# Mutating a nanobody against a bacterial transcriptional regulator

The target is a transcriptional regulator from Pseudomonadota.

Target sequence: MGIIKKETNVTPTFSEKPTPEEVKAARINAGLTQVQAAARFGYSLRNWQAKEDAGSNGRSLSIGEYELLLLMGNSHPTLVATHRVVTKLTNK

Starting nanobody, numbered sequentially: EVQLVESGGGVVQPGGSLRLSCAASGSTAGMQYMAWYRQAPGKQRELVALITRGGKTDSADSVKGRFTISRVNAKDTVYLQMNSLRPEDTALYYCYMYRIIGFKPTYYWGQGTLVTVSS

The predicted pose of the binder on its target:
Amino acid sequence: MGIIKKETNVTPTFSEKPTPEEVKAARINAGLTQVQAAARFGYSLRNWQAKEDAGSNGRSLSIGEYELLLLMGNSHPTLVATHRVVTKLTNK
Amino acid sequence: EVQLVESGGGVVQPGGSLRLSCAASGSTAGMQYMAWYRQAPGKQRELVALITRGGKTDSADSVKGRFTISRVNAKDTVYLQMNSLRPEDTALYYCYMYRIIGFKPTYYWGQGTLVTVSS
Repeated sequence: MGIIKKETNVTPTFSEKPTPEEVKAARINAGLTQVQAAARFGYSLRNWQAKEDAGSNGRSLSIGEYELLLLMGNSHPTLVATHRVVTKLTNK
Repeated sequence: EVQLVESGGGVVQPGGSLRLSCAASGSTAGMQYMAWYRQAPGKQRELVALITRGGKTDSADSVKGRFTISRVNAKDTVYLQMNSLRPEDTALYYCYMYRIIGFKPTYYWGQGTLVTVSS
């Protein structure tokens, strides 16, 4: 007996990696500097900058990374992400 | 389908100002970002300024402090205020809008408006 998956007739993600300009716009919309984006996604600053450089063919974000960046900027086409709320009193 | 029409280009002396307008024929709701690009003779088209869905902006280093992108959501219009114009700002300026429909990138380009800065 297989696992029953929820089925839709909708493509679940992009068919191509984002362009450098799409990456730049998504980062700015997410409120991140290039340094912050590089650190968040596990890249060096130089490697991140290459992903926003039109001359750096083939070095863009992966599709999954682009979806995460869009989620961080609240601009993903079908999904919303929120931070888990942690309420903690630290005064003693 | 959204069509973009730029206006406001012209001839101006160095140090002068121009305001470019980009009117969309349809709703700009849901655009991921909107931008101005320019292309000078013999050069590649370059990003000048962008404004994101959340209203955050960025501009090229060469125009930072002189050019300001803005939008009026109710009018489906994007502006580029260009101050302290220099001869090197002479170019054909294009309006650009981008959105994602069903995980499909969708792009809109205007035909451009010419800006000439000459002494």

All structures and outcomes here are computed, with no experimental confirmation.

## 1. T52V/P105S

The binder's Thr52, in CDR2, packs against target Ile28 and Asn29 and hydrogen-bonds to Asn29; Pro105, in CDR3, grazes target Glu22. Predicted affinity is severely compromised, and no reliable pose emerges. Valine keeps threonine's shape without its hydroxyl, so a lost hydrogen bond may contribute, as may a floppier CDR3.

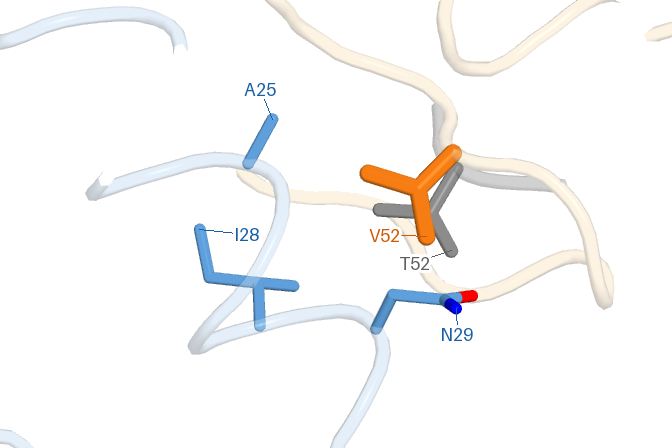
T52V overlaid on the earlier pose near Ala25, Ile28 and Asn29, with the old side chain gray, the new orange and target residues blue. Dashes in these pictures mark polar contacts in a single prediction; the discussion ignores those that don't recur across predictions.

## 2. Q32K/Y33W

In CDR1, Gln32 hydrogen-bonds to target Ser75, including its backbone, while Tyr33 rests on target Ala25. The modelled complex appears far less stable than the working design, with no convincing pose. Lysine cannot accept hydrogen bonds as glutamine does, and tryptophan may be too bulky.

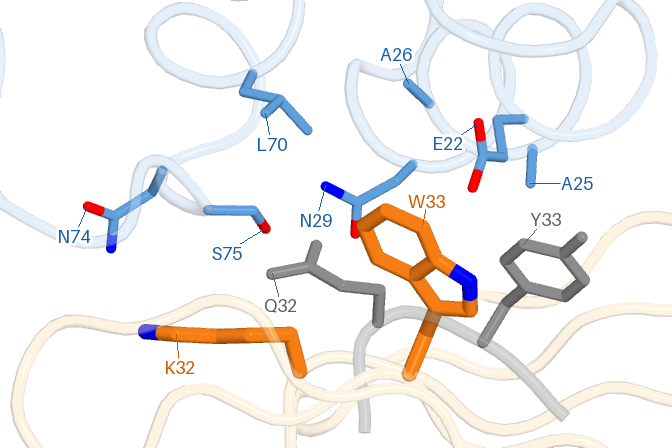
Q32K/Y33W with target Glu22, Ala25, Leu70 and Ser75.

## 3. T52S/R53H/Y107L

Besides Thr52, this design changes Arg53, which brushes target Asn29 and Ser75, and Tyr107, a CDR3 hydrogen-bond partner of Glu22. The mutations greatly loosen predicted binding, leaving the pose uncertain. Serine keeps a hydroxyl but drops a methyl that may pack on the target, and leucine cannot hydrogen-bond to Glu22.

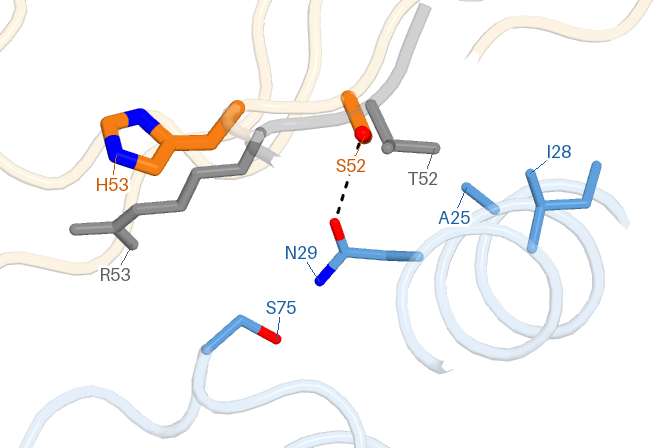
T52S and R53H with target Ile28, Asn29 and Ser75.

## 4. L50Y/F103Y

The binder's Leu50 lies on Lys24, Ala25 and Ile28 of a target helix. Its Phe103 nestles between target loop stretches Pro12–Phe14 and His76–Thr78. The model suggests much lower affinity and finds no dependable pose. Both side chains grow and gain a hydroxyl, which snug sites may not accommodate.

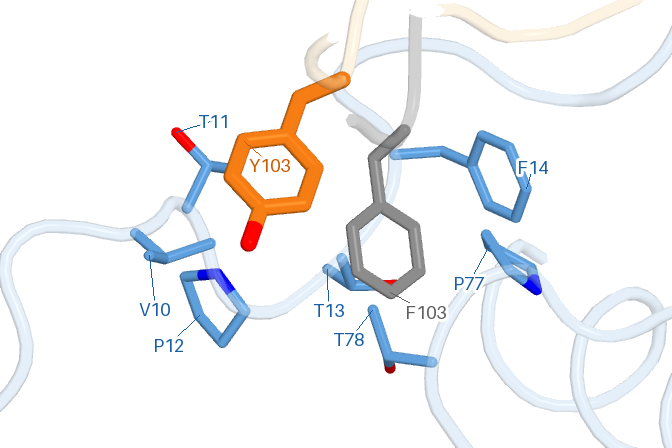
F103Y overlaid on the earlier pose among target Pro12, Phe14, Pro77 and Thr78.

## 5. Y33H/I100G

Tyr33 covers target Ala25, and CDR3's Ile100 packs against target Phe14 and Pro77. Predicted affinity is sharply reduced, and the binder has no settled placement. Glycine removes a hydrophobic side chain and histidine offers a smaller, more polar ring, so both probably weaken packing.

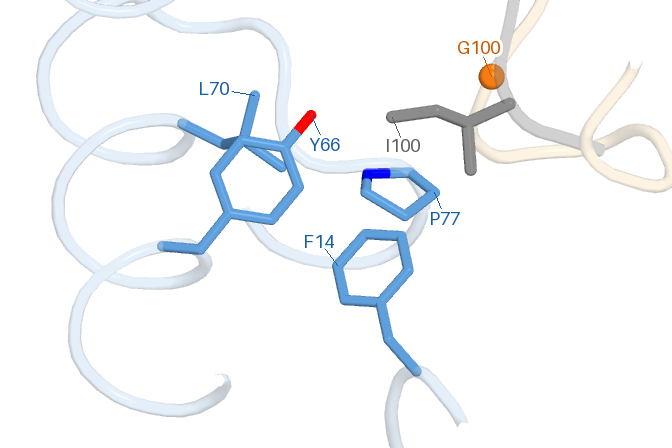
I100G overlaid on the earlier pose near target Phe14, Tyr66, Leu70 and Pro77.

## 6. T52V/I100D

This design alters Thr52, on target Ile28 and Asn29, and Ile100, on Phe14 and Pro77. The pair renders the modelled binder far less sticky, without a trustworthy pose. Burying aspartate's charge against nonpolar rings is probably costly, and valine again lacks the hydroxyl for Asn29.

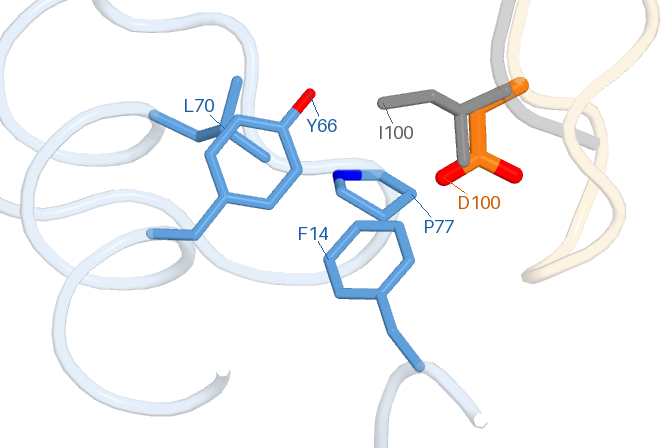
I100D overlaid on the earlier pose beside target Phe14 and Pro77.

## 7. Q32H/Y33H/T57E

Gln32 bonds to target Ser75, Tyr33 contacts Ala25, and CDR2's Thr57 only skims Ile28. Predicted affinity is badly compromised, and the pose is unresolved. The histidines may reproduce neither glutamine's hydrogen bonds nor tyrosine's packing, though the added charge could also matter.

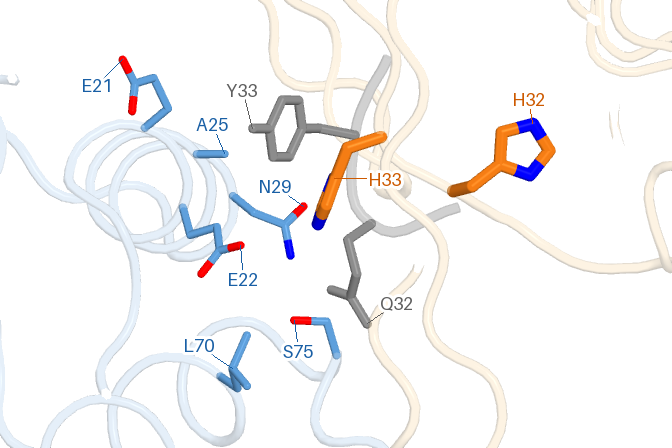
Q32H and Y33H overlaid on the earlier pose near target Glu22, Ala25 and Ser75.

## 8. T52K/T57D/F103L

Thr52 and, marginally, Thr57 meet the target helix at Ile28, while Phe103 sits between the target loops. The computed complex appears much less stable, and the binder adopts a different pose. Lys52 now bonds to the backbone of target Pro12 and packs on Thr13–Ser15, Leu103 lands on Lys24 and Ala25, and Asp57 has no steady partner. The new side chains apparently cannot sustain the original arrangement.

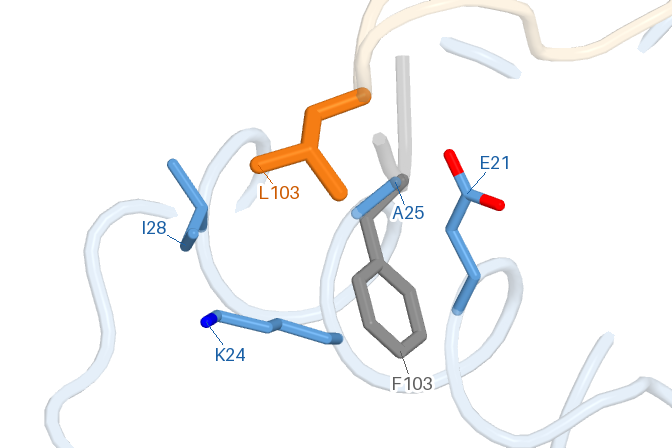
F103L, with the old binder overlaid on the new pose, near target Glu21, Lys24, Ala25 and Ile28.

## 9. L50H/T52S/G54R

Leu50 and Thr52 pack on the target helix, and the backbone of neighbouring Gly54 hydrogen-bonds to Asn29. Engineered into the working design, these mutations greatly loosen predicted binding; no credible pose results. Histidine and serine may cover Ile28 poorly, but arginine's effect cannot be separated here.

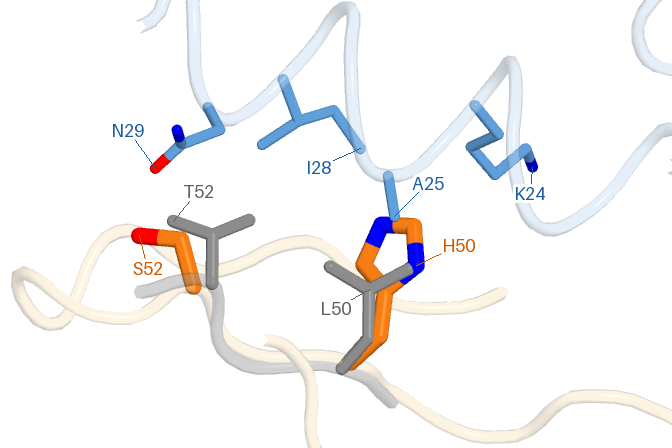
L50H and T52S overlaid on the earlier pose beside target Lys24, Ala25, Ile28 and Asn29.

## 10. T52Y/Y98F

Thr52 bonds to target Asn29, while CDR3's Tyr98 packs on and hydrogen-bonds to Glu22. The model puts affinity far lower and cannot place the binder with confidence. Tyrosine may overcrowd position 52, and phenylalanine forfeits the Glu22 bond.

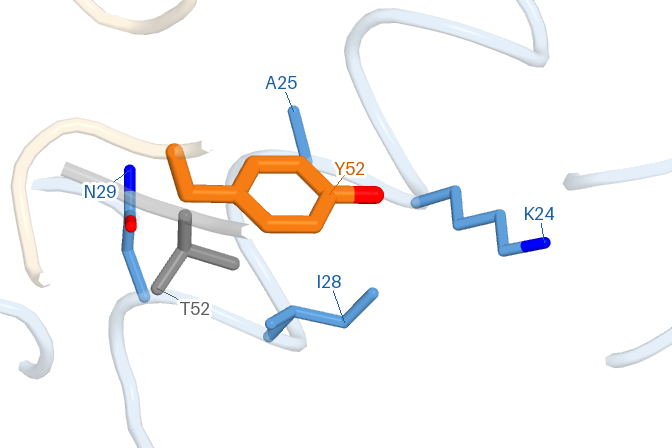
T52Y with target Ala25, Ile28 and Asn29.

## 11. Y33F/G54R

Tyr33 rests on target Ala25, and Gly54 holds Asn29 through its backbone alone. Predicted affinity improves, making this the working design.

Phe33 still covers Ala25, so that contact needs no hydroxyl. Arg54 keeps the backbone bond, adds one to the backbone of Asn29, and packs on Asn29 and Gly73. Nearby, binder Arg53 settles against Ser75. These additions plausibly explain the gain, although neither mutation is tested alone. G54R is evidently tolerable, which casts suspicion on its companions in design 9.

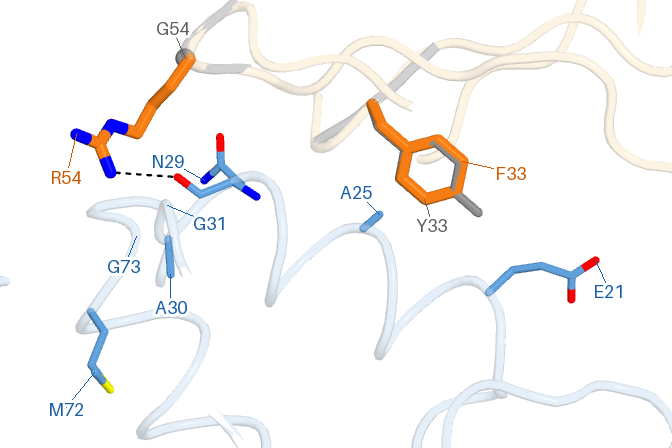
Y33F/G54R with target Ala25, Asn29 and Gly73.

## 12. F103Q/P105A

Phe103 spans the target loops, while Pro105 lightly touches Phe14 and Glu22. The modelled binder becomes much less sticky. Gln103 packs only on Thr13 and Thr78, hydrogen-bonding to the latter, and Ala105 makes no lasting contact. A new polar bond seemingly cannot replace the ring's broad packing.

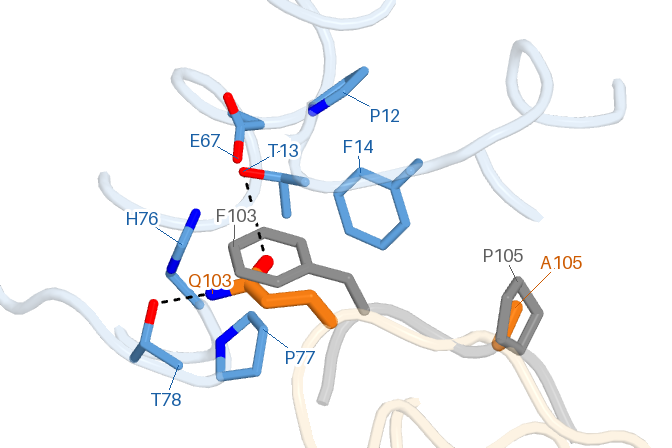
F103Q/P105A with target Thr13, Phe14, Pro77 and Thr78.

## 13. Q32H/I100W/F103Y

Gln32 bonds to target Ser75, while Ile100 and Phe103 share Phe14 and Pro77. Predicted affinity is heavily compromised. His32 trades its Ser75 bonds for packing on Leu70, Trp100 keeps its partners and adds Leu70, and Tyr103 retains only Thr13 and Thr78. Binder Asp58 also packs on Lys24. The losses at 32 and 103 probably outweigh these additions.

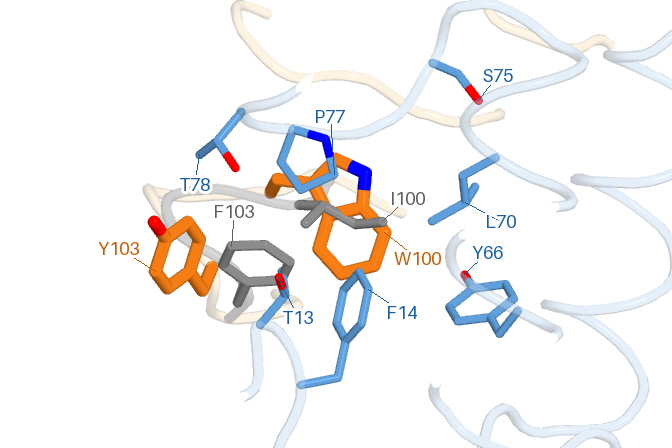
I100W and F103Y with target Thr13, Phe14, Leu70, Pro77 and Thr78.

## 14. K56L/D58S/Y98T

In the working design, CDR2's Lys56 packs on target Ile28 and Gly31. Asp58 touches Ile28 and forms a salt bridge with Lys24, while Tyr98 hydrogen-bonds to Glu22 and Tyr66. The modelled complex appears more stable, and these mutations are carried forward.

Leu56 packs on Ile28 and Asn29, Ser58 only grazes its partners, and Thr98 has no steady contact. Elsewhere, binder Phe33 gains packing on Glu21, and Tyr107 on Glu22. Leucine's fit against hydrophobic Ile28 may offset the lost polar bonds, but the contacts do not fully explain the gain.

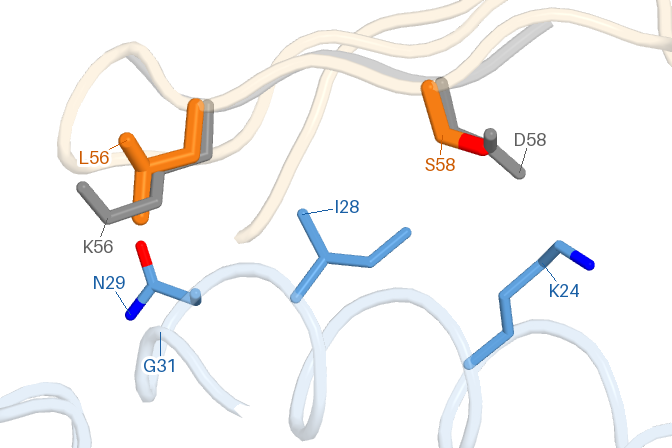
K56L and D58S with target Lys24, Ile28, Asn29 and Gly31.

## 15. S58D/T98N

Ser58 skims target Lys24 and Ile28, and Thr98 has no regular partner. The mutations tighten predicted binding and join the working design. Asp58 restores the Lys24 salt bridge and Ile28 packing, whereas Asn98 merely brushes Glu22. The recovered charge pair is the likelier cause, suggesting that design 14 advanced despite D58S.

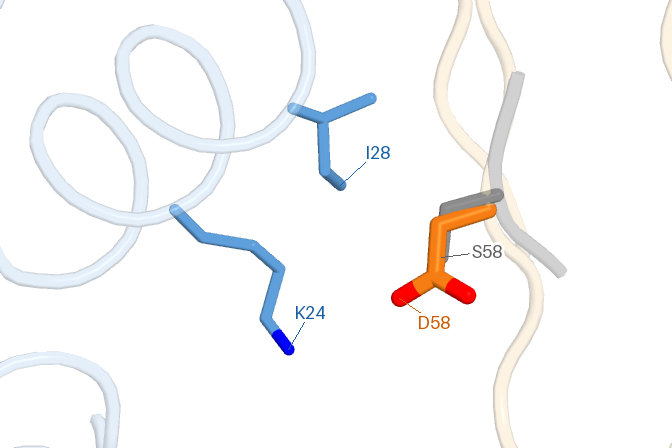
S58D with target Lys24 and Ile28.

## 16. T57D/F103N

Thr57 grazes target Ile28, and Phe103 bridges the target loops. The model suggests lower affinity, so the working design stands. Asp57 remains peripheral, while Asn103 keeps Thr13 and Phe14 but loses Pro12 and His76–Thr78. A small polar side chain probably cannot fill this site.

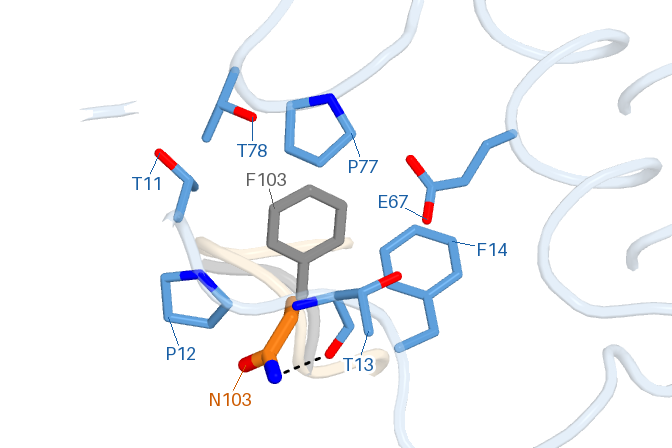
F103N with target Pro12, Thr13, Phe14, Pro77 and Thr78.

## What this target wants

The best overall is design 15, carrying Y33F/G54R/K56L/Y98N relative to the start. Its predicted binding is far stronger, and its interface is modelled with confidence.

Final sequence: EVQLVESGGGVVQPGGSLRLSCAASGSTAGMQFMAWYRQAPGKQRELVALITRRGLTDSADSVKGRFTISRVNAKDTVYLQMNSLRPEDTALYYCYMNRIIGFKPTYYWGQGTLVTVSS

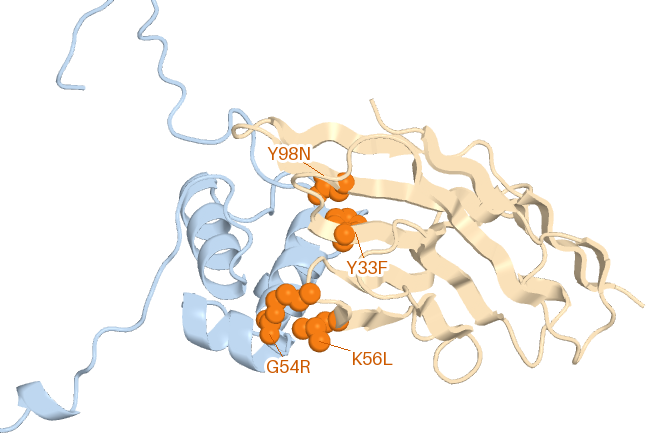
The final complex, with the target pale blue, the binder pale orange and the side chains changed from the start as orange spheres.

Along the target helix, the predictions favor nonpolar cover: binder Phe33 on Glu21 and Ala25, Leu50 on Lys24, Ala25 and Ile28, and Leu56 on Ile28 and Asn29. Polar partners complete that face, with Thr52 and Arg54 bonding to Asn29, Asp58 pairing with Lys24, and Tyr107 bonding to Glu22. Tyrosine at binder position 98 appears dispensable.

At the target loops, they favor glutamine at binder position 32 for Ser75, a hydrophobic side chain like Ile100 against Phe14, Tyr66, Leu70 and Pro77, and phenylalanine at 103 between Pro12–Phe14 and His76–Thr78.

They disfavor replacing Gln32, Leu50, Thr52 or Phe103, placing histidine or tryptophan at 33, and putting glycine or aspartate at 100. Because every design combines mutations, these preferences are inferences, best supported at 52 and 103, where varied replacements all accompany weaker predicted binding.